The patch of dihydrofolate reductase (from Verrucomicrobiae) that this binder covers is one helix with loops around it. The patch is rich in lysine and arginine, with prolines and leucines between the charges and a few acidic residues at its edges. The enzyme reduces dihydrofolate to tetrahydrofolate. The binder is a 71-residue, mostly helical miniprotein. Every structure and every verdict here comes from computation; no affinity has been measured.

Target sequence: MSRPVMKAIVGMASNRVIGKDGDLAWRLPEDLKWFKRVTIGHPIIMGRKTMDSLPNGPLPKRRNVVISRSVSQGPEGFEMVGSCEEAIELLKDEEAIFVIGGAQIYAEMIPQCDEVLLSYVFHPYEGDTFLPQFEGGFELVEVLHRDEDFELRRYRASAR
Starting binder sequence: SWLDNLNPETETEEQKMAWQLIKIAILYSDDDESTEKIKAKFREYDDSVSESLKDEVIDYVLLNYFEAYQQ

Predicted starting complex, target first:
């Protein structure tokens, strides 16, 4: 039948940094509100490092799916799979699914996404983790929010 | 407020703790959840963080980022 709409959601500073030392490189509570609002009620797909970065275990009211090639059993409330392909198969009956990082998971899955929700953080931040270029395969179609610190952009995949 | 415009380059240790609490309060709470329920969630969080700091951060988050408290 029809597959889920696949979306990535990611924050990126103007120098393409997405993280530092296992945390966000910025402090923007308004962006956290948008993240919750957009993802709640839908499955989220993440890598092991992103799972470890969550401040209080699995995010409520969402299926928390974790890709790890080396771990088949995870903490309570997380669904472990061995690959991106297994995550997609597990979630094949869902209406929409969100890819929430980290960098390796974005690199592998963004090319398969229908949409990217990008929090473009205007200030360049120091960091150790970067988002690969994705913009060439996507078109900016909407700005959902803008303030002094960031804007939330919705990109849609170009014809493939 | 000392919690306005947190900056990872200049954060005090207290501000670093506050950021973790802000993430939890926003990401793990319903938008209409009562102050008392949110504070109860944090009673078991990291015993080294004072209850007054937890209360202060949660009150700040509710005032600035929850619709029920922006009226």
């Amino acid at each position: 039948m029809s597959r889920p709409v696949m979306k990535a959601i990611v924050g990126m500073a103007s120098n393409r940094v997405i993280g530092k030392d296992g945390d966000l490189a910025w402090r923007l509570p308004e962006d956290l509100k948008w993240f919750k609002r957009v993802t709640i009620g839908h499955p989220i797909i993440m890598g092991r490092k992103t799972m470890d970065s969550l401040p209080n275990g699995p995010l409520p009211k969402r299926r928390n799916v974790v890709i790890s090639r080396s771990v088949s059993q995870g903490p309570e409330g997380f669904e472990m799979v061995g690959s991106c392909e297994e995550a997609i198969e597990l979630l094949k009956d869902e209406e929409a699914i969100f890819v929430i990082g980290g960098a390796q998971i974005y690199a592998e899955m963004i090319p398969q996404c229908d949409e990217v929700l990008l929090s473009y953080v205007f200030h360049p931040y120091e960091g150790d983790t970067f988002l690969p270029q994705f913009e060439g395969g996507f078109e900016l179609v909407e700005v959902l929010h803008r303030d002094e610190d960031f804007e939330l952009r919705r990109y849609r995949a170009s014809a493939r | 407020s000392w919690l306005d415009n947190l900056n990872p380059e200049t954060e005090t240790e207290e501000q670093k703790m506050a950021w973790q609490l802000i993430k939890i309060a926003i990401l793990y709470s319903d938008d209409d959840e009562s102050t008392e329920k949110i504070k109860a969630k944090f009673r078991e969080y990291d015993d080294s963080v004072s209850e007054s700091l937890k209360d202060e951060v949660i009150d700040y988050v509710l005032l600035n980022y929850f619709e029920a408290y922006q009226q």

On the target, the helix contributes Pro29, Leu32, Lys33 and Lys36, one loop contributes Asp23 and Arg27, and another runs from Leu54 to Arg62. The binder lays its first helix across them. Its Trp19, Ile22 and Ile26 pack on the target's Pro29, and its Tyr28 sits on the Pro55 to Pro60 loop. Around this greasy center, the binder's Glu11, Lys23, Asp30 and Asp31 form salt bridges with the target's Arg27, Asp23, Lys61 and Lys36. This starting design is the first template, and each variant is compared with the template of its moment.

Were the binder to take on Asp30Tyr, the predicted result would be essentially no change in binding, so the template stays. Asp30 lies in the loop after the first helix, where it pairs with the target's Lys61. Tyr30 gives up that salt bridge and packs on the target's Ile40, Pro60 and Lys61. One plausible reading is that the new aromatic contact offsets the lost charge pair.

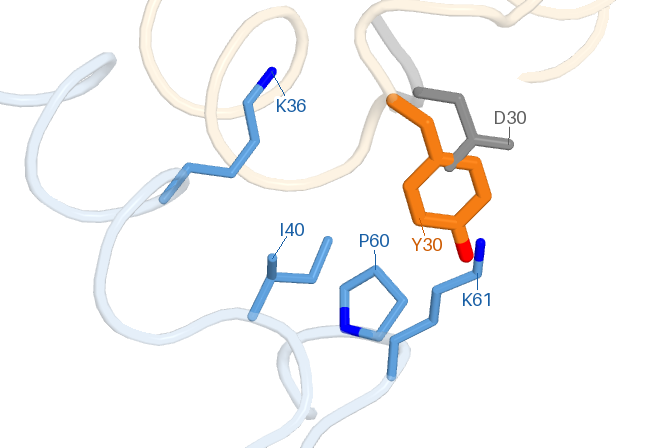
Asp30Tyr, with the old side chain in gray, the new one in orange and the target's Lys36, Ile40, Pro60 and Lys61 in blue. These views use one predicted model apiece and draw its polar contacts as dashes; the description keeps to bonds found in a majority of the models.

Per the model, Thr10Asn + Thr12Ser probably boosts affinity for the target, and the pair is carried forward into the template. Both positions lie in the binder's N-terminal loop, and neither touches the target steadily before or after. Small shifts appear elsewhere: the binder's Pro8 now packs on the target's Ala25, and its Tyr45 on Pro55, while Tyr65 exchanges its Lys33 contacts for Glu30. These contacts don't explain the gain, and nothing separates the two mutations.

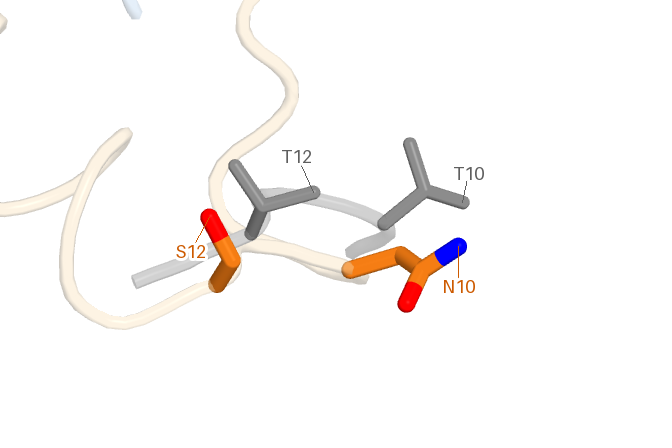
Thr10Asn and Thr12Ser on the binder, with no target residue close enough to be drawn.

The Glu11Thr variant's grip on the target is predicted to be far looser than before, and the template is kept. Glu11, in the same loop, forms a salt bridge with the target's Arg27. Thr11 has no charge and makes no steady contact. Nearby, the binder's Glu9 loses its hydrogen bond to the backbone of the target's Glu126, and Gln20 loses its own to Asp23. The likely cause is that Arg27 is left without its acidic partner.

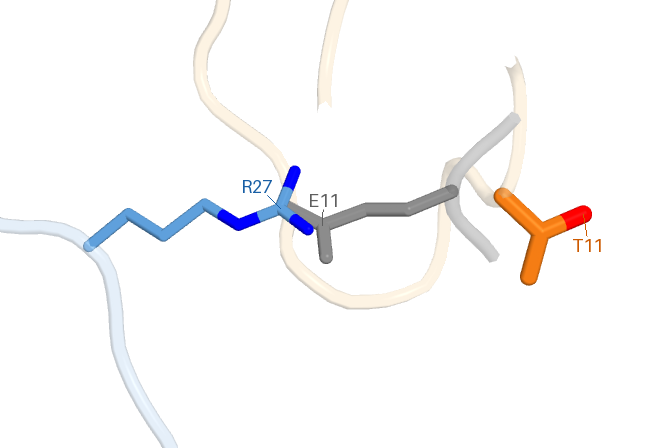
Glu11Thr beside the target's Arg27.

Gln20His leaves the binder a much weaker one by prediction, so Gln20 remains in the template. This residue is on the first helix, where its side chain hydrogen-bonds to the target's Asp23. His20 packs on the target's Pro55 instead, and the bond to Asp23 is gone. The binder's Glu9 also loses its hydrogen bond to the Glu126 backbone, and Tyr45 its packing on Pro55. Contact with a proline probably doesn't repay a lost polar link to an acidic residue.

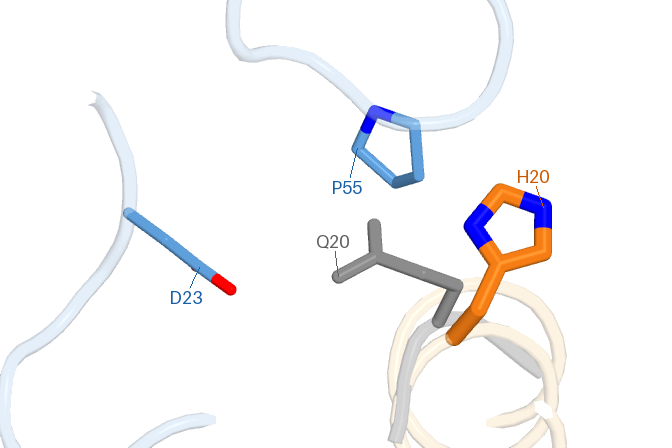
Gln20His, with the target's Asp23 and Pro55.

Think of Lys54Met as an upgrade to binding, as far as the model can tell; it joins the template. Position 54 is on the binder's third helix, away from the target, and neither the lysine nor the methionine makes a steady contact there. The mutation replaces a positive charge with an uncharged, greasier side chain, but no interface contact changes with it. The contacts leave this predicted gain unexplained.

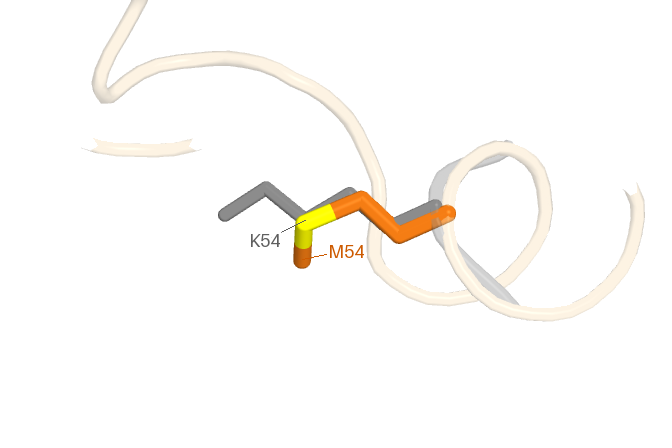
Lys54Met on the third helix of the binder, with no target residue near enough to be drawn.

Asp30Glu has no real effect on predicted binding, and the template does not change. The loop position seen earlier with tyrosine now receives a longer side chain with the same negative charge. Glu30 keeps the salt bridge with the target's Lys61 that Asp30 makes. With charge and partner both preserved, an even result is what one would expect.

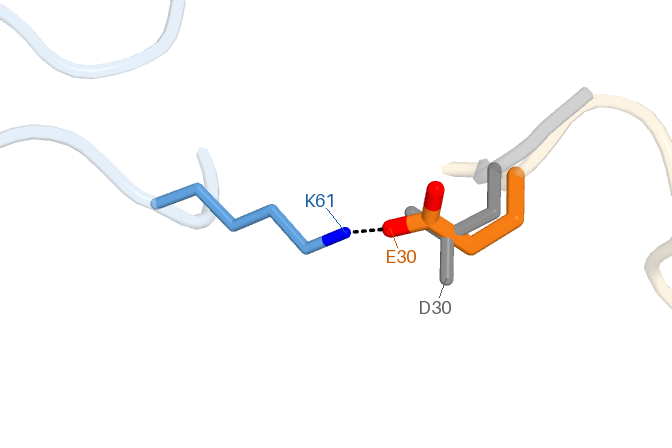
Asp30Glu, facing the target's Lys61.

Were the binder to take on Trp19Glu, the result would be a large predicted loss of binding, and Trp19 stays in the template. On the first helix, Trp19 packs on the target's Arg27, Pro29 and Leu32. Glu19 does gain a salt bridge with Arg27, but it no longer reaches Pro29 or Leu32, and the binder's Gln20 loses its hydrogen bond to Asp23. A small charged side chain probably can't stand in for a broad aromatic one over these nonpolar residues.

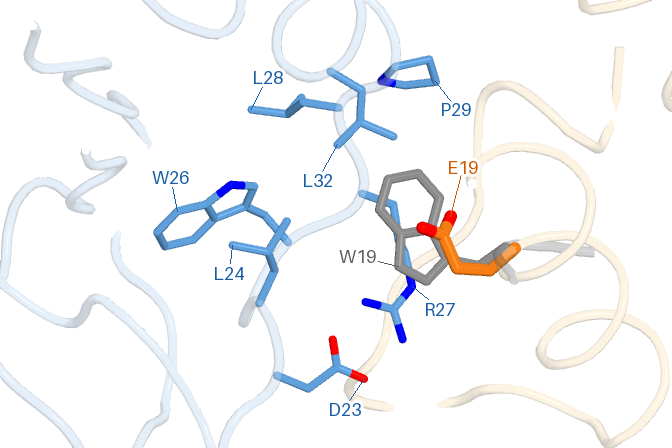
Trp19Glu among the target's Asp23, Leu24, Trp26, Arg27, Leu28, Pro29 and Leu32.

Per the model, Tyr28Trp probably does not alter affinity for the target much, so the template holds. Tyr28, near the end of the first helix, packs on the target's Pro55, Asn56, Gly57, Leu59 and Pro60 and hydrogen-bonds to the backbone of Asn56 and Gly57. Trp28 keeps all of this and adds packing on Leu54 and a bond to the Pro58 backbone. Elsewhere, the binder's Leu27 loses contacts with Phe35 and Arg62, and Glu67 its salt bridge with Arg37. A second large aromatic seems to suit this loop about as well as the first.

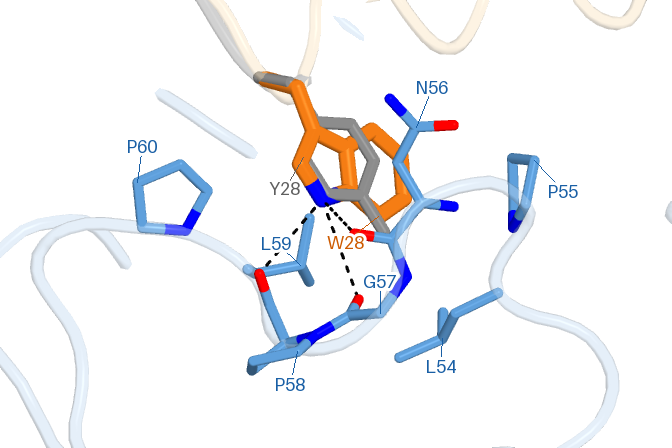
Tyr28Trp over the target's loop from Leu54 to Pro60.

The Ile22Phe + Tyr28His variant's grip on the target is, by prediction, far looser than before, and neither mutation is kept. Phe22 still packs on the target's Pro29, as Ile22 does. His28 retains Pro55, Asn56 and Leu59 but loses Gly57, Pro60 and both backbone hydrogen bonds. The binder's Lys41 also loses its backbone hydrogen bond to Asn56. The thinner contact at position 28 is a reasonable suspect, though the pair is never split.

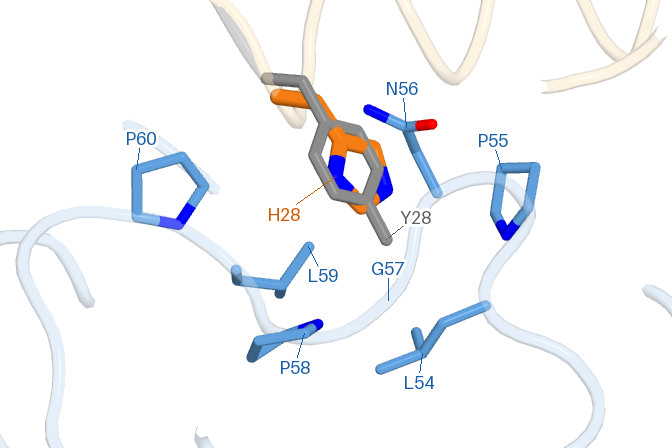
Tyr28His, with the target's loop residues Leu54 to Pro60.

Glu11Val + Glu67Tyr leaves the binder a far weaker one in the model, and the template stands. Glu11 pairs with the target's Arg27, and Glu67, in the C-terminal loop, with Lys33 and Arg37. Val11 makes no steady contact, while Tyr67 packs on the target's Leu24, Leu32 and Phe35 and hydrogen-bonds to the binder's own Asp31 or the target's Asp31, whose numbers coincide; the drawn contact is the target's. The whole binder also settles in a different pose. Removing two acids from a basic surface probably hurts, but the shares can't be divided.

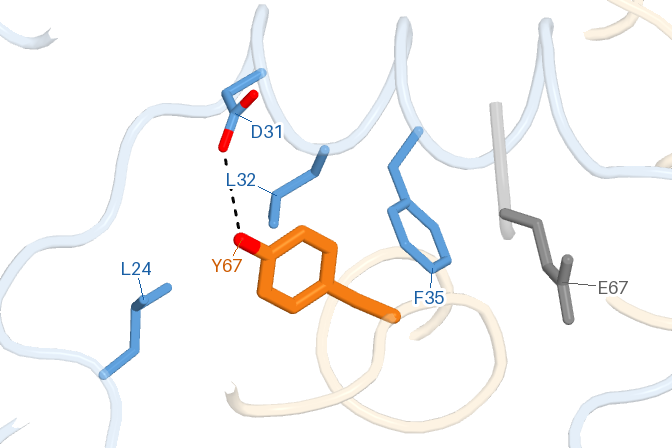
Glu67Tyr, with the old binder laid onto the new pose, near the target's Leu24, Asp31, Leu32 and Phe35.

Think of Asp59Arg as a roughly neutral mutation for predicted binding; the template is unchanged. Asp59 is on the binder's third helix and has no steady contact with the target, and neither does Arg59. The side chain's charge is reversed, yet no contact with the target changes. A position this far from the interface plausibly has little say in it.

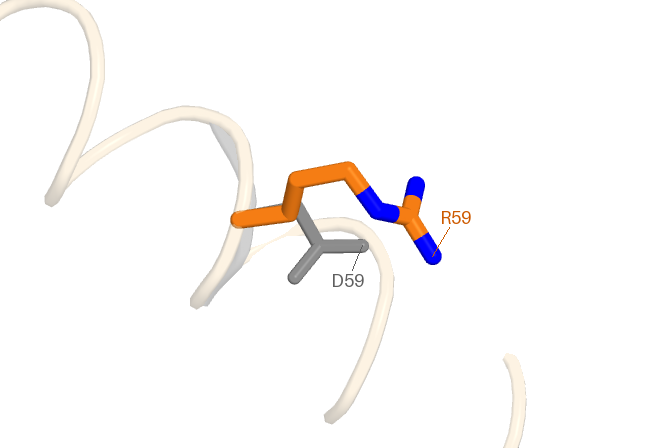
Asp59Arg on the binder's third helix, with no target residue close enough to be drawn.

Tyr45His has almost no effect on predicted binding, and Tyr45 remains. This residue is on the second helix, where it packs on the target's Pro55. His45 still packs there and adds a hydrogen bond from its side chain to the Pro55 backbone. The added bond may simply make up for a smaller ring.

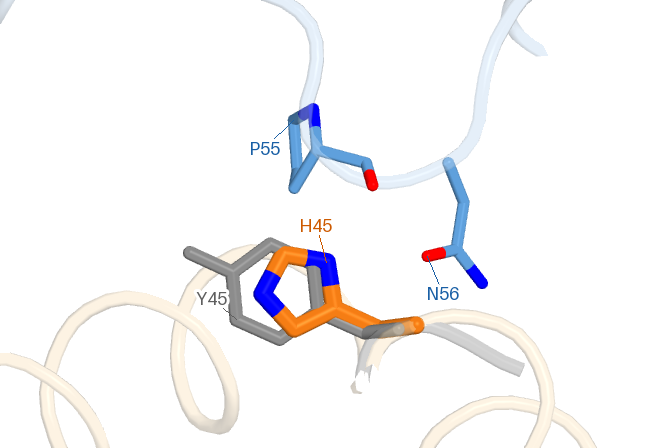
Tyr45His, next to the target's Pro55 and Asn56.

Were the binder to take on Ile24Val + Asp30Pro, the predicted result would be about the same binding, and the template is retained. Val24, on the first helix, packs on the target's Pro55 and Asn56 just as Ile24 does. Pro30 loses the salt bridge with Lys61 and only grazes Lys36. The valine probably passes because it is nearly as greasy as isoleucine, and the lost charge pair again carries no visible cost.

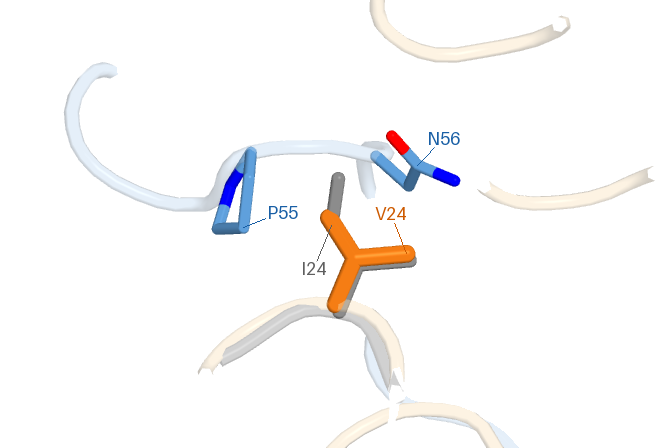
Ile24Val against the target's Pro55 and Asn56.

Per the model, Ile22Val probably leaves affinity for the target about where it was, so Ile22 stays. The side chain faces the target's Pro29 from the first helix, and Val22 packs on the same proline. The change trims a little bulk and keeps the nonpolar character, which is likely why the prediction hardly moves.

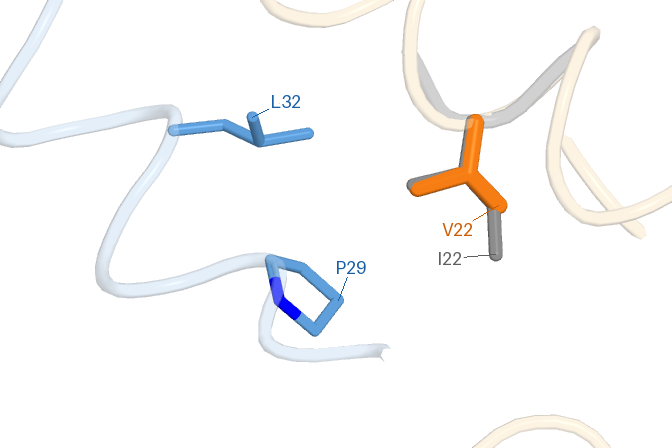
Ile22Val, with the target's Pro29 and Leu32.

The Lys41Glu + Glu44Met variant's grip on the target is predicted to be about as tight as before, and the template carries on. Both positions are on the second helix, beside the target's Asn56. Glu41 keeps the backbone hydrogen bond that Lys41 makes to Asn56 and adds one from its side chain. Met44, like Glu44, has only marginal contact with Asn56. Since the main link here comes from the binder's backbone, the side chains are probably free to vary.

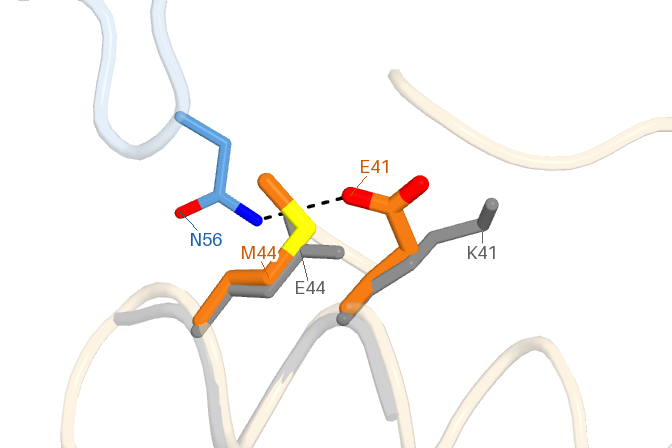
Lys41Glu and Glu44Met around the target's Asn56.

Ile26Arg + Asp30Asn leaves the binder a much weaker one by prediction, and the template is kept. Ile26 sits mid-interface on the first helix, packing on the target's Pro29 and Leu32, with a backbone hydrogen bond to Lys36. For this variant the model settles on no reliable pose, so new contacts can't be read. A positive charge placed among nonpolar residues and near the target's lysines is a likely problem, although the two mutations aren't tested apart.

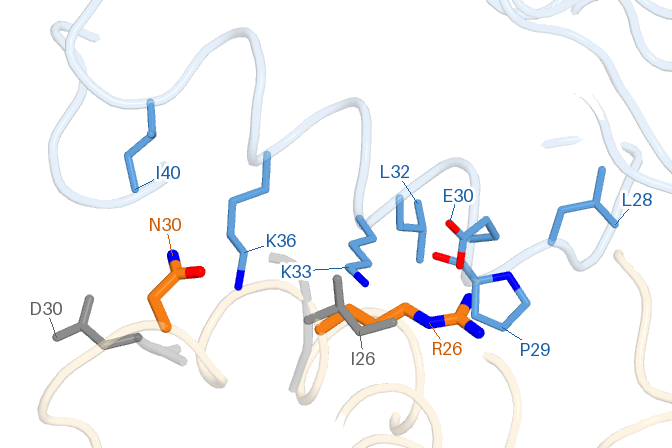
Ile26Arg and Asp30Asn, laid onto the earlier design's pose, with the target's Leu28, Pro29, Glu30, Leu32, Lys33, Lys36 and Ile40.

Think of Trp19Tyr + Tyr28Asn as a severe downgrade to predicted binding; both original residues stay. Tyr19 keeps the target's Arg27 and Leu32 but loses Pro29. Asn28 has only faint contact with the Asn56 to Pro60 stretch and Pro55, and its hydrogen bonds to the loop backbone are gone. Losing aromatic surface at two sites probably explains the drop, with the shares unknown.

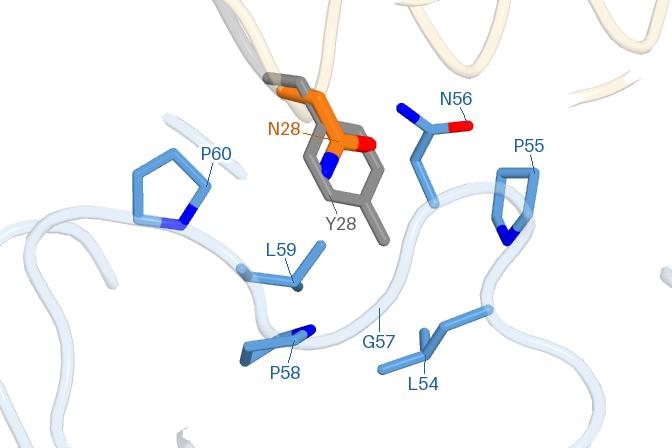
Tyr28Asn at the target's loop from Leu54 to Pro60.

Tyr45Trp barely affects binding, according to the prediction, and the template remains as it is. Trp45 packs on the target's Pro55 from the second helix, as Tyr45 does. One aromatic replaces another over the same proline, which fits the even result.

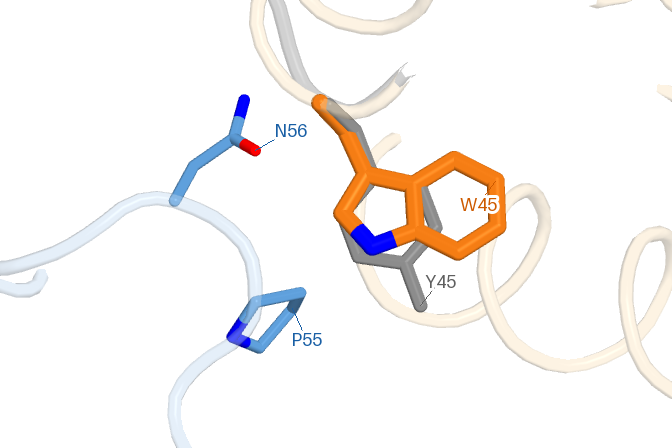
Tyr45Trp, with the target's Pro55 and Asn56.

The best design overall is therefore the starting binder with Thr10Asn, Thr12Ser and Lys54Met, and it is predicted to bind far better than the start.

Final binder sequence: SWLDNLNPENESEEQKMAWQLIKIAILYSDDDESTEKIKAKFREYDDSVSESLMDEVIDYVLLNYFEAYQQ

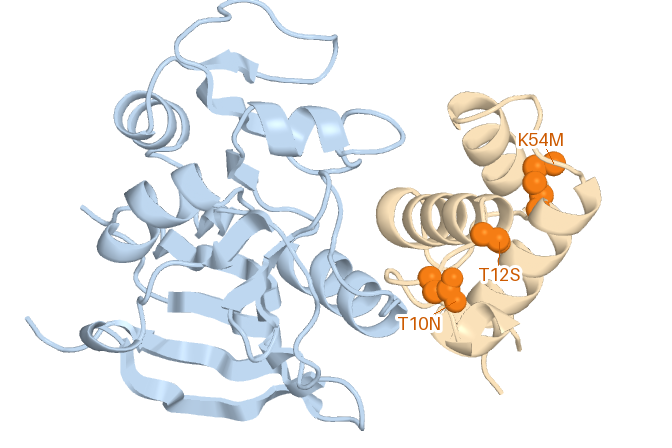
The whole final complex, with the target in pale blue, the binder in pale orange and the side chains that differ from the start as orange spheres.

What the predictions favor on this target is a greasy, aromatic first helix framed by well-placed polar groups. Position 19 wants a large aromatic: glutamate there is costly even with a salt bridge to the target's Arg27, and tyrosine fails alongside a second mutation. Position 28 wants a broad aromatic that also hydrogen-bonds to the target's loop backbone. Tryptophan serves as well as tyrosine, while histidine and asparagine appear only in losing pairs. Positions 22 and 24 accept valine for isoleucine, the latter tested only in a pair. Position 26 is best kept nonpolar, though the evidence against arginine comes from a pair.

Among the polar positions, 11 wants an acid for the target's Arg27, since threonine alone costs a great deal and valine fails in company. Position 20 wants glutamine, which reaches the target's Asp23 where histidine does not. A visible salt bridge isn't always worth much, however: position 30 tolerates tyrosine and glutamate, and proline in a pair, with little predicted change. Position 45 accepts tyrosine, histidine or tryptophan over the target's Pro55. The thing to avoid is trading the central aromatics, or the partners of Arg27 and Asp23, for side chains that can't do the same job. Finally, the predicted gains come from positions 10, 12 and 54, which don't touch the target, so residues outside the interface deserve testing even when contacts can't say why they help.